# A minibinder against a tRNA-binding arm protein

The starting design is a helical minibinder of 75 residues. It sits against a mostly helical surface of its target, a bacterial valyl-tRNA synthetase tRNA-binding arm domain-containing protein. Nothing here is measured by experiment: all structures and binding effects are computational predictions.

Target sequence, possibly one domain of the protein: MANYKKDLGWGREYVIEYVEEFELIKSVVEKLRSLRGLFAIDPATRITVYSGSQLLQKYSQYLGFIAKCDVKKFNDGKLYEVKINQANSFGIDILSYVMDRVEEINKTNKEIASLEKQIGGLEKKLSNLKFIEHASVETVEESKENLSQRKIELENQREKLEVLNDKNED

Starting binder: MSEIEEVVEEIRKVLERFAQGESVIEIAREDPEGLELFVKYADDPEVLSRLDPDEANALKFFAEPYKKVRDVLNQ

Computed backbone of the complex, before any changes:
């Protein structure tokens, strides 16, 4: 009878499971931080997410620590839904954290207008033959990256505006 | 600084690594002594009273995954 260390199969399997689970939970944290920034939610405000996901329930204490976030199973209200993957999603009553909905709509419209002007300026700059011919490769690439980032932010602001304007809430 | 205050500070250093997105596996490879403190003090009322509730919950939460990971890494 051989005396083996028989740890390779089942021991390694649960380590792999922890790695995979933790990566998914990190993306939950990243999405929560993004939502806090987009809707200007105070870092000190504790938020509640709603999910039937066993993964989010398992990590609820960690989410409380890193994201100031409670995880609950059910809410009858209309929620802003965030899909992490096929099996894991959460909802948040995002408008409950917005103190003045009208003021926030106005700020969002002003930010959209500002982003549209910035994008237009960058697009004109990048279509200018003199700029392209005389600027360094690094300067041109910075302008392209800046344009890309402004377009992403504009899309985020437009999505925020749609949420703020949603008249179908209960 | 008392011995308990030193323990709390070391625990908070490890908690900060978790907050930056490091996994229990990554920390166990580099600082197993720090995670041993999680196991040792997870139920210690003097340490727990010096942590805020979210820190105390994280301390308790990660002690068990570390024990399991420790067994794999020490083989």
């Amino acid at each position: 009878m051989a005396n083996y260390k028989k740890d390779l199969g089942w021991g390694r399997e649960y380590v792999i499971e922890y790695v995979e689970e933790f990566e998914l939970i990190k993306s939950v944290v990243e999405k929560l931080r993004s939502l806090r920034g987009l809707f200007a939610i105070d870092p000190a405000t504790r938020i509640t997410v709603y999910s039937g996901s066993q993964l989010l329930q398992k990590y609820s204490q960690y989410l409380g620590f890193i994201a100031k976030c409670d995880v609950k199973k059910f809410n009858d209200g209309k929620l802003y839904e965030v899909k992490i993957n096929q099996a894991n999603s959460f909802g948040i009553d995002i408008l409950s954290y917005v103190m003045d909905r009208v003021e926030e709509i106005n700020k969002t419209n002003k930010e959209i207008a500002s982003l549209e002007k910035q994008i237009g300026g960058l697009e004109k700059k990048l279509s200018n033959l003199k700029f392209i011919e005389h600027a360094s490769v690094e300067t041109v690439e910075e302008s392209k990256e800046n344009l890309s980032q402004r377009k992403i932010e504009l899309e985020n602001q437009r999505e925020k505006l749609e949420v703020l304007n949603d008249k179908n809430e209960d | 600084m008392s011995e308990i205050e030193e323990v709390v500070e070391e625990i908070r250093k490890v908690l900060e690594r978790f907050a930056q997105g490091e996994s229990v596996i990554e920390i166990a490879r580099e600082d197993p002594e720090g995670l041993e403190l999680f196991v040792k003090y997870a139920d210690d009322p003097e340490v727990l009273s010096r942590l805020d509730p979210d820190e105390a919950n994280a301390l308790k939460f990660f002690a068990e995954p570390y024990k399991k990971v420790r067994d794999v890494l020490n083989q």

Leu15 and Ala19, on binder helix 1, rest against target Phe65. In the binder loop that follows, Gly21 makes a backbone hydrogen bond with target Lys26, and Ser23 lies against target Phe22. Binder helix 5 supplies the longest stretch of contact, from Asp54, in a salt bridge with target Arg46, through Phe61 and Phe62 at target Tyr62, to Val72 at target Tyr14 and Val15.

Every mutation is in the binder. Each mutant is built from, and compared with, the best design so far, called the parent.

## Helix 1, helix 5 and the contact loop

The first mutant changes alanine 19 to glycine and alanine 56 to valine, and computed binding goes down. Binder Ala19 rests on target Phe65, while Ala56 in helix 5 has no lasting contact. The mutant cannot be placed reliably on the target. Glycine removes a methyl group and tends to loosen helices, but either mutation could be responsible.

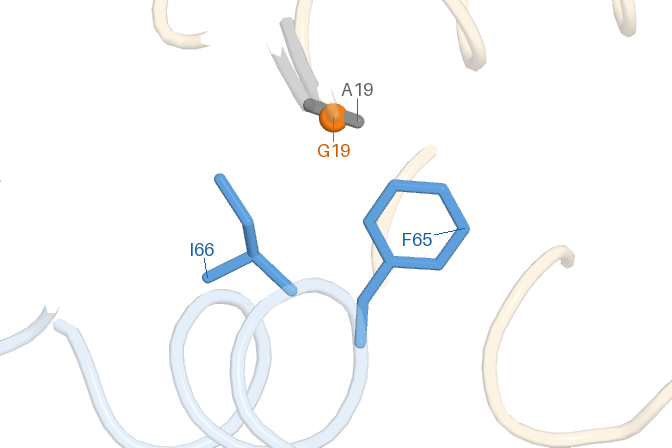
Alanine 19 to glycine beside target Phe65 and Ile66, with the old side chain in gray, the new in orange and target residues in blue. Each close-up shows one of several predicted models, with close polar atoms joined by dashes; the discussion ignores those that don't recur across predictions.

Proline 53 to glutamate leaves predicted binding about level. Neither residue keeps contact with the target from this spot in helix 5, which may explain why such different side chains are tolerated. The parent stays.

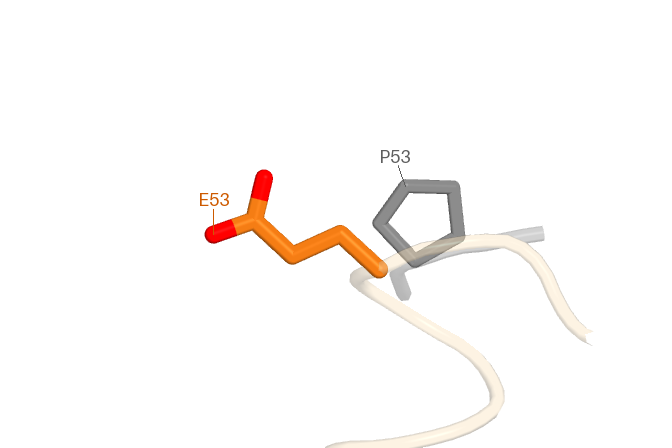
Proline 53 to glutamate, with no target residue near enough to draw.

Alanine 19 to isoleucine with valine 72 to leucine gives a poorer predicted binder. The original residues meet target Phe65 and target Tyr14 and Val15, respectively. Both replacements are larger and could crowd their partners, though no dependable model of the complex shows this.

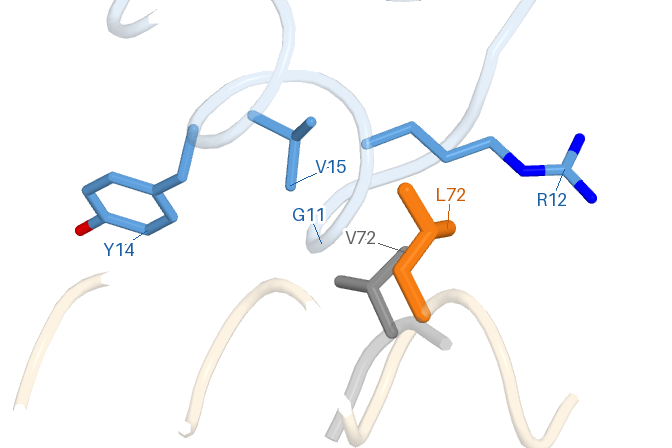
Valine 72 to leucine near target Tyr14 and Val15.

Asparagine 57 to glutamate ranks lower. In the parent, this helix 5 amide lies against target Gln61; the mutant's placement is uncertain. The extra length, the negative charge or both may suit that neighbour less well.

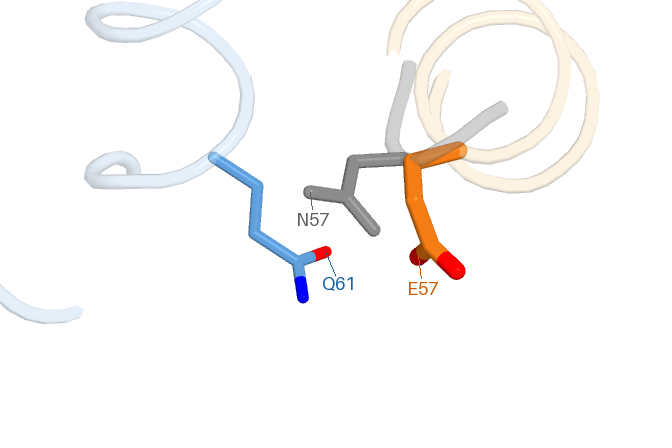
Asparagine 57 to glutamate beside target Gln61.

Glutamate 22 to proline together with serine 23 to histidine is a predicted loss. In the binder loop, Glu22 only grazes target Phe22, while Ser23 sits against it. No clear binding arrangement emerges for the mutant. Proline may restrict the loop, or the histidine ring may fit poorly.

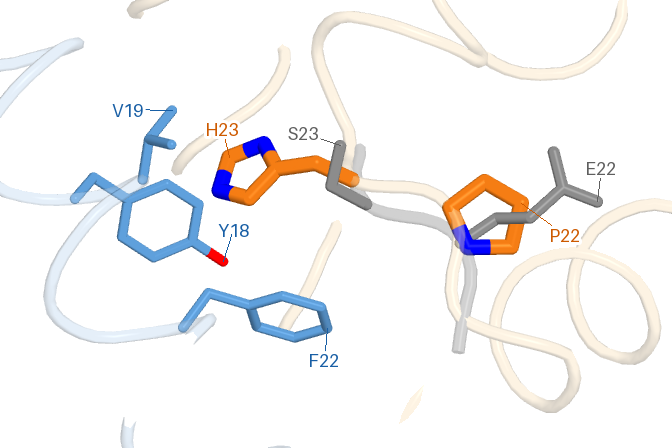
Serine 23 to histidine and glutamate 22 to proline near target Tyr18, Val19 and Phe22.

Arginine 12 to glycine is predicted to boost binding, and this mutant becomes the parent. Position 12 in helix 1 has no persistent target contact before or after, so its contacts do not explain the gain.

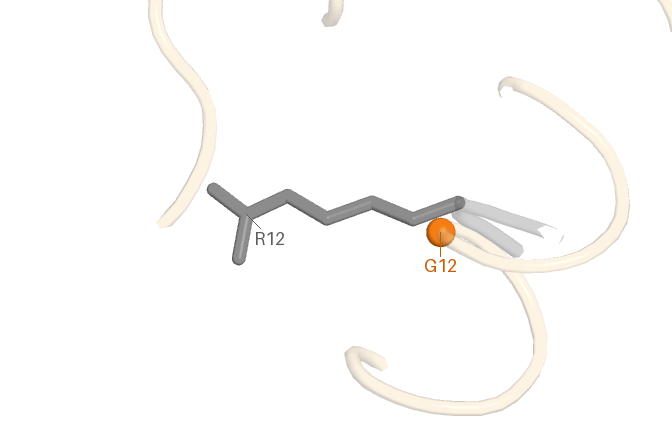
Arginine 12 to glycine, with no target residue within drawing range.

## Along the target's aromatic surface

With alanine 58 to tyrosine and valine 69 to leucine, computed binding goes down sharply. On binder helix 5, Ala58 lies against target Phe65, and Val69 just brushes target Val15. The mutant has no trustworthy placement. A tyrosine ring may not fit where a methyl group sat, although the pair does not isolate that effect.

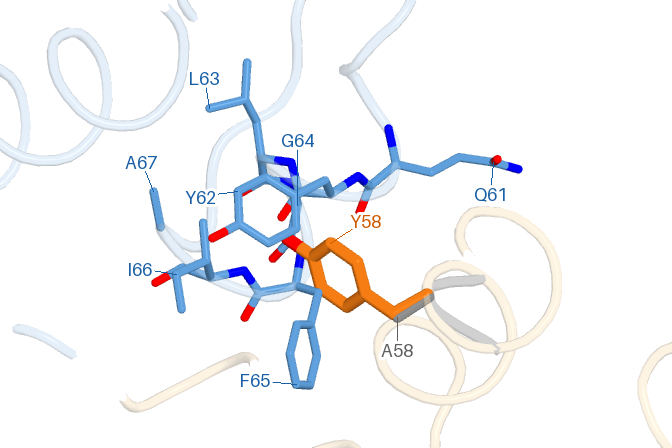
Alanine 58 to tyrosine, overlaid on the parent's pose, among target residues Gln61 to Ala67.

Phenylalanine 18 to tyrosine plus lysine 68 to arginine ranks far lower. In this parent, Phe18 of helix 1 lightly touches target Tyr62, Phe65 and Ile66, and Lys68 of helix 5 leans on target Tyr14. The new contacts cannot be assigned. A hydroxyl could be costly in largely nonpolar surroundings, or arginine's broader tip could sit badly.

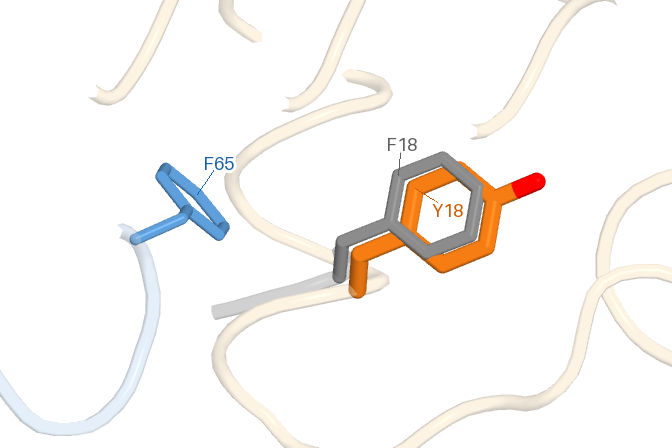
Phenylalanine 18 to tyrosine near target Phe65.

Leucine 15 to valine is a large predicted loss by itself. Binder Leu15 reaches from helix 1 to target Phe65, and with valine the complex is no longer modelled convincingly. Valine is also hydrophobic, but it is shorter and branches next to the backbone, so reach and shape probably matter.

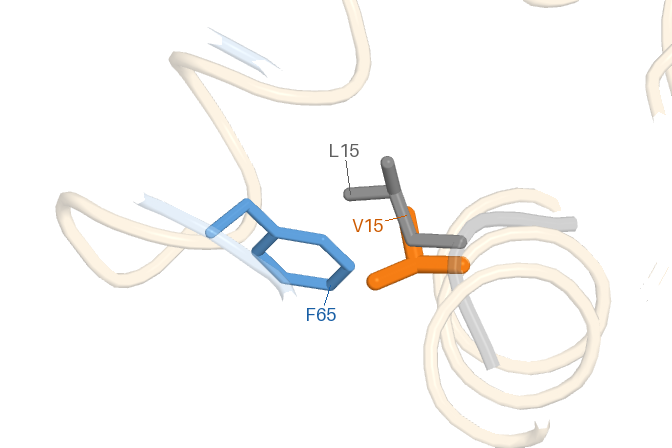
Leucine 15 to valine beside target Phe65.

Changing glutamate 22 to glutamine and phenylalanine 61 to methionine makes a much poorer predicted binder. Binder Glu22 hardly meets target Phe22, whereas binder Phe61 nestles against target Tyr59, Gln61 and Tyr62. Losing that broad ring is the likelier cause, but the mutations come together and the mutant's position is unresolved.

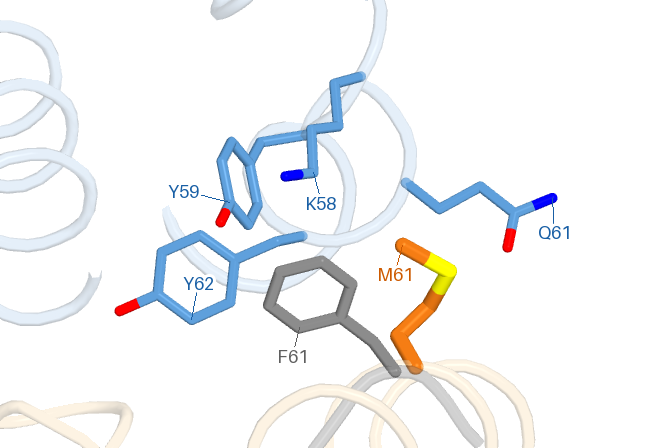
Phenylalanine 61 to methionine among target Lys58, Tyr59, Gln61 and Tyr62.

## The length of helix 5

Asparagine 74 to tryptophan ranks about the same and is not kept. Near the binder's C terminus, neither side chain holds a target contact. A large hydrophobic residue seems to add little without a surface to settle on.

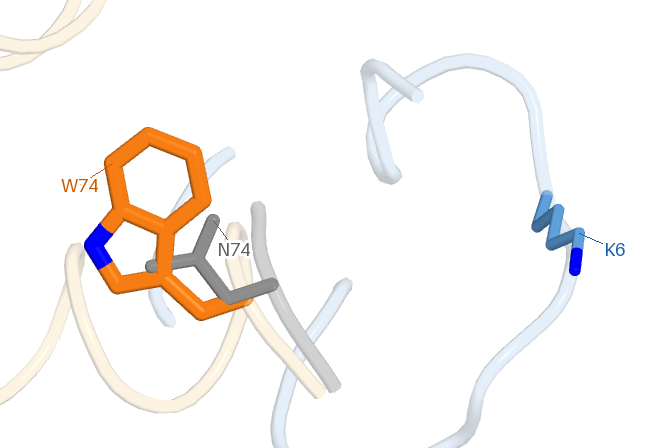
Asparagine 74 to tryptophan, shown with target Lys6.

Phenylalanine 62 to methionine is predicted to diminish binding greatly. In the parent, the ring contacts both target Phe22 and target Tyr62, while the mutant finds no well-defined position. Flexible methionine preserves hydrophobicity, which suggests that the flat, rigid ring is what suits these aromatic partners.

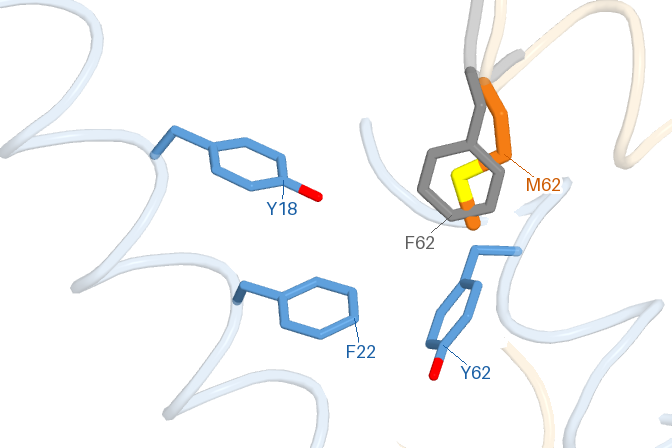
Phenylalanine 62 to methionine, overlaid on the parent's pose, near target Tyr18, Phe22 and Tyr62.

Computed binding drops steeply with asparagine 57 to aspartate and leucine 73 to isoleucine. Binder Asn57 meets target Gln61, binder Leu73 has no stable contact, and the mutant's contacts are uncertain. Both acidic replacements at position 57 now accompany losses. Since aspartate is about asparagine's size, charge is a plausible culprit, though the isoleucine may contribute.

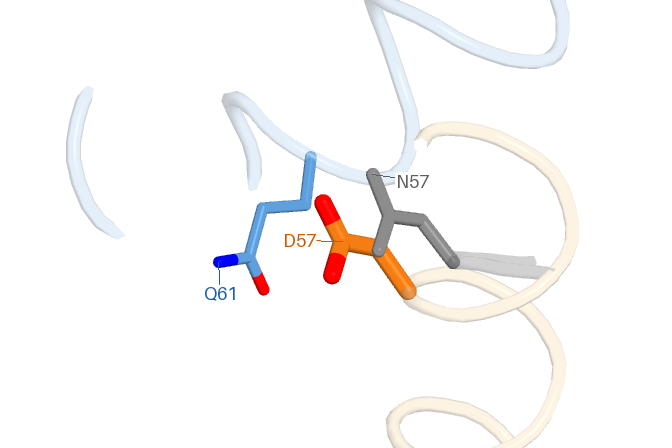
Asparagine 57 to aspartate beside target Gln61.

Aspartate 54 to isoleucine ranks far below the parent. Binder Asp54 pairs with the positive charge of target Arg46 and lies against target Gly64 and Phe65. No reliable complex is predicted with isoleucine, which cannot form a salt bridge. That missing interaction probably accounts for some of the loss.

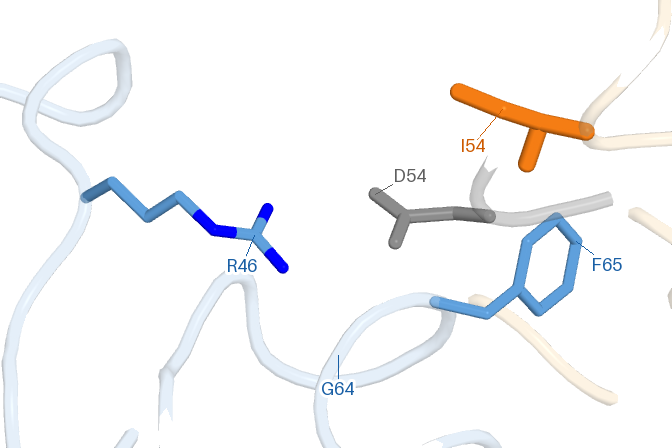
Aspartate 54 to isoleucine near target Arg46, Gly64 and Phe65.

Alanine 58 to isoleucine combined with phenylalanine 62 to glutamine brings a large predicted loss. The pair adds bulk opposite target Phe65 and removes the ring that meets target Phe22 and Tyr62, leaving the binding arrangement unclear. Each change echoes an earlier loss at its position, and either might suffice.

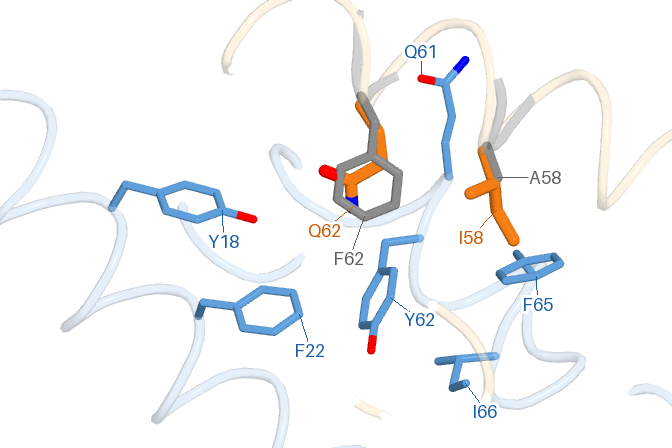
Phenylalanine 62 to glutamine and alanine 58 to isoleucine, overlaid on the parent's pose, near target Phe22, Tyr62 and Phe65.

## The loop, helix 2 and helix 5

Serine 23 to methionine with proline 65 to glutamine gives a better predicted binder, and both are carried forward. Where serine met only target Phe22, methionine spreads across target Tyr18, Val19, Phe22 and Glu23. Binder Pro65 only skimmed target Tyr14 and Tyr18, whereas glutamine settles against that Tyr18.

A long, flexible, nonpolar side chain plausibly suits this largely hydrophobic patch, and replacing proline may also steady helix 5. Neither mutation can take the credit alone.

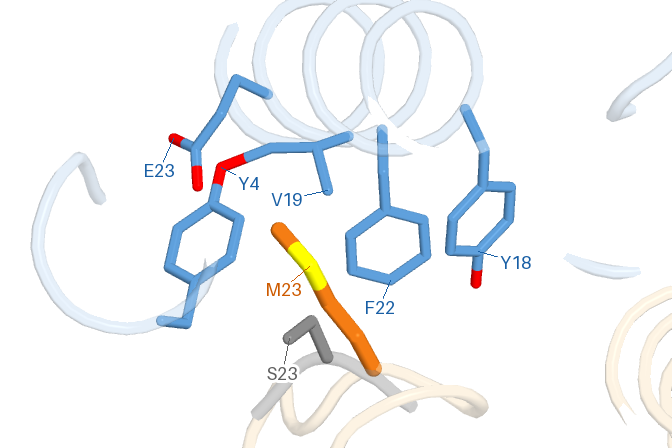
Serine 23 to methionine near target Tyr18, Val19, Phe22 and Glu23.

With alanine 28 to leucine and valine 69 to leucine, computed binding goes up, giving a new parent. Position 28 in helix 2 has no lasting target contact in either form. Binder Val69 has none in the outgoing parent, and leucine there only grazes target Tyr14 and Val15. Elsewhere, binder Gly21 regains the backbone hydrogen bond with target Lys26 seen at the start.

The benefit may therefore be indirect, through how the binder sits. Leucine 69 also appeared in the much poorer mutant carrying tyrosine 58, which strengthens the suspicion against that tyrosine.

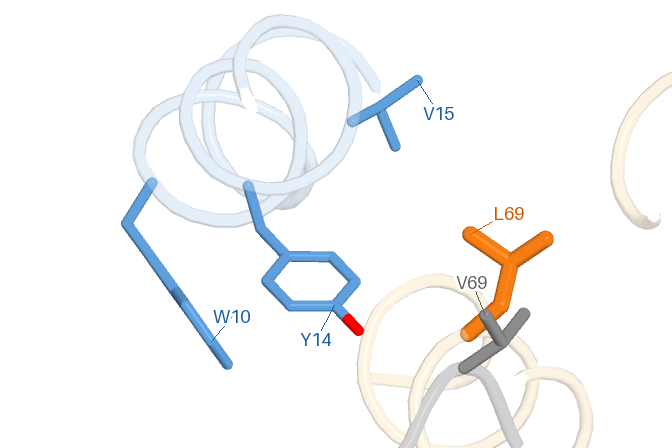
Valine 69 to leucine near target Trp10, Tyr14 and Val15.

Valine 24 to alanine with aspartate 54 to glutamate is predicted to diminish binding severely. Binder Val24, in helix 2, has a backbone hydrogen bond with target Tyr18, and binder Asp54 holds the salt bridge to target Arg46. The mutant cannot be positioned with any certainty. Glutamate keeps the charge but may be too long beside target Gly64 and Phe65, while alanine keeps the backbone groups but could alter local packing.

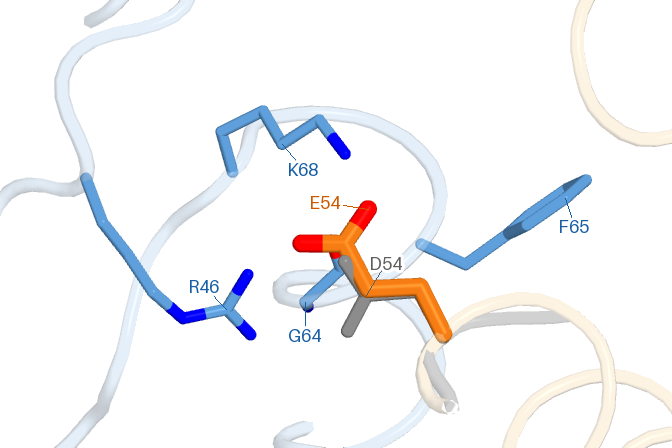
Aspartate 54 to glutamate, overlaid on the parent's pose, near target Arg46, Gly64, Phe65 and Lys68.

## The whole interface

The best design ranks far higher than the start in predicted binding, and its interface is modelled with confidence. It carries arginine 12 to glycine, serine 23 to methionine, alanine 28 to leucine, proline 65 to glutamine and valine 69 to leucine.

Final binder: MSEIEEVVEEIGKVLERFAQGEMVIEILREDPEGLELFVKYADDPEVLSRLDPDEANALKFFAEQYKKLRDVLNQ

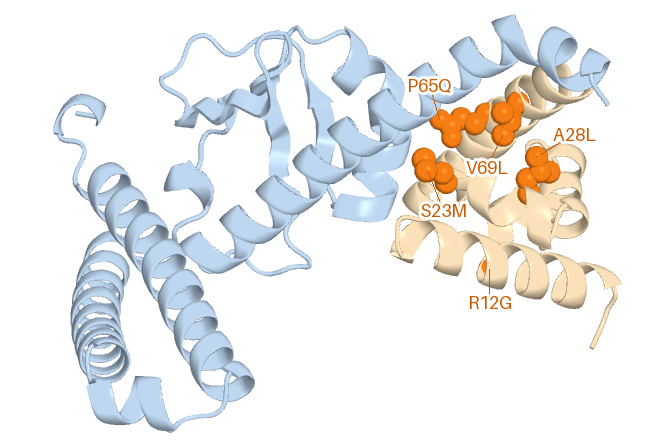
The final complex, with the target in pale blue, the binder in pale orange and side chains that differ from the start as orange spheres.

Around target Phe65, the predictions favor closely fitted nonpolar side chains: leucine at binder position 15 and, on evidence from paired mutations, alanines at 19 and 58. Around target Tyr62, they favor aromatic rings at binder positions 61 and 62, most clearly at 62. The preferred polar partners are binder Asp54 for target Arg46 and neutral binder Asn57 for target Gln61.

On the target helix bearing Tyr18 and Phe22, the predictions favor the pairing of binder Met23 and Gln65, alongside backbone hydrogen bonds at binder Gly21 and Val24 and nonpolar contacts from Ile25 and Val72. Binder Gly12 and the Leu28 and Leu69 pair are also favored, despite little or no direct contact.

The predictions argue against shortening binder Leu15, adding bulk at 58, placing an acid at 57, replacing Asp54 or trading the central rings for flexible chains. At this interface, keeping a side chain's general chemistry often appears insufficient unless its size and shape fit too.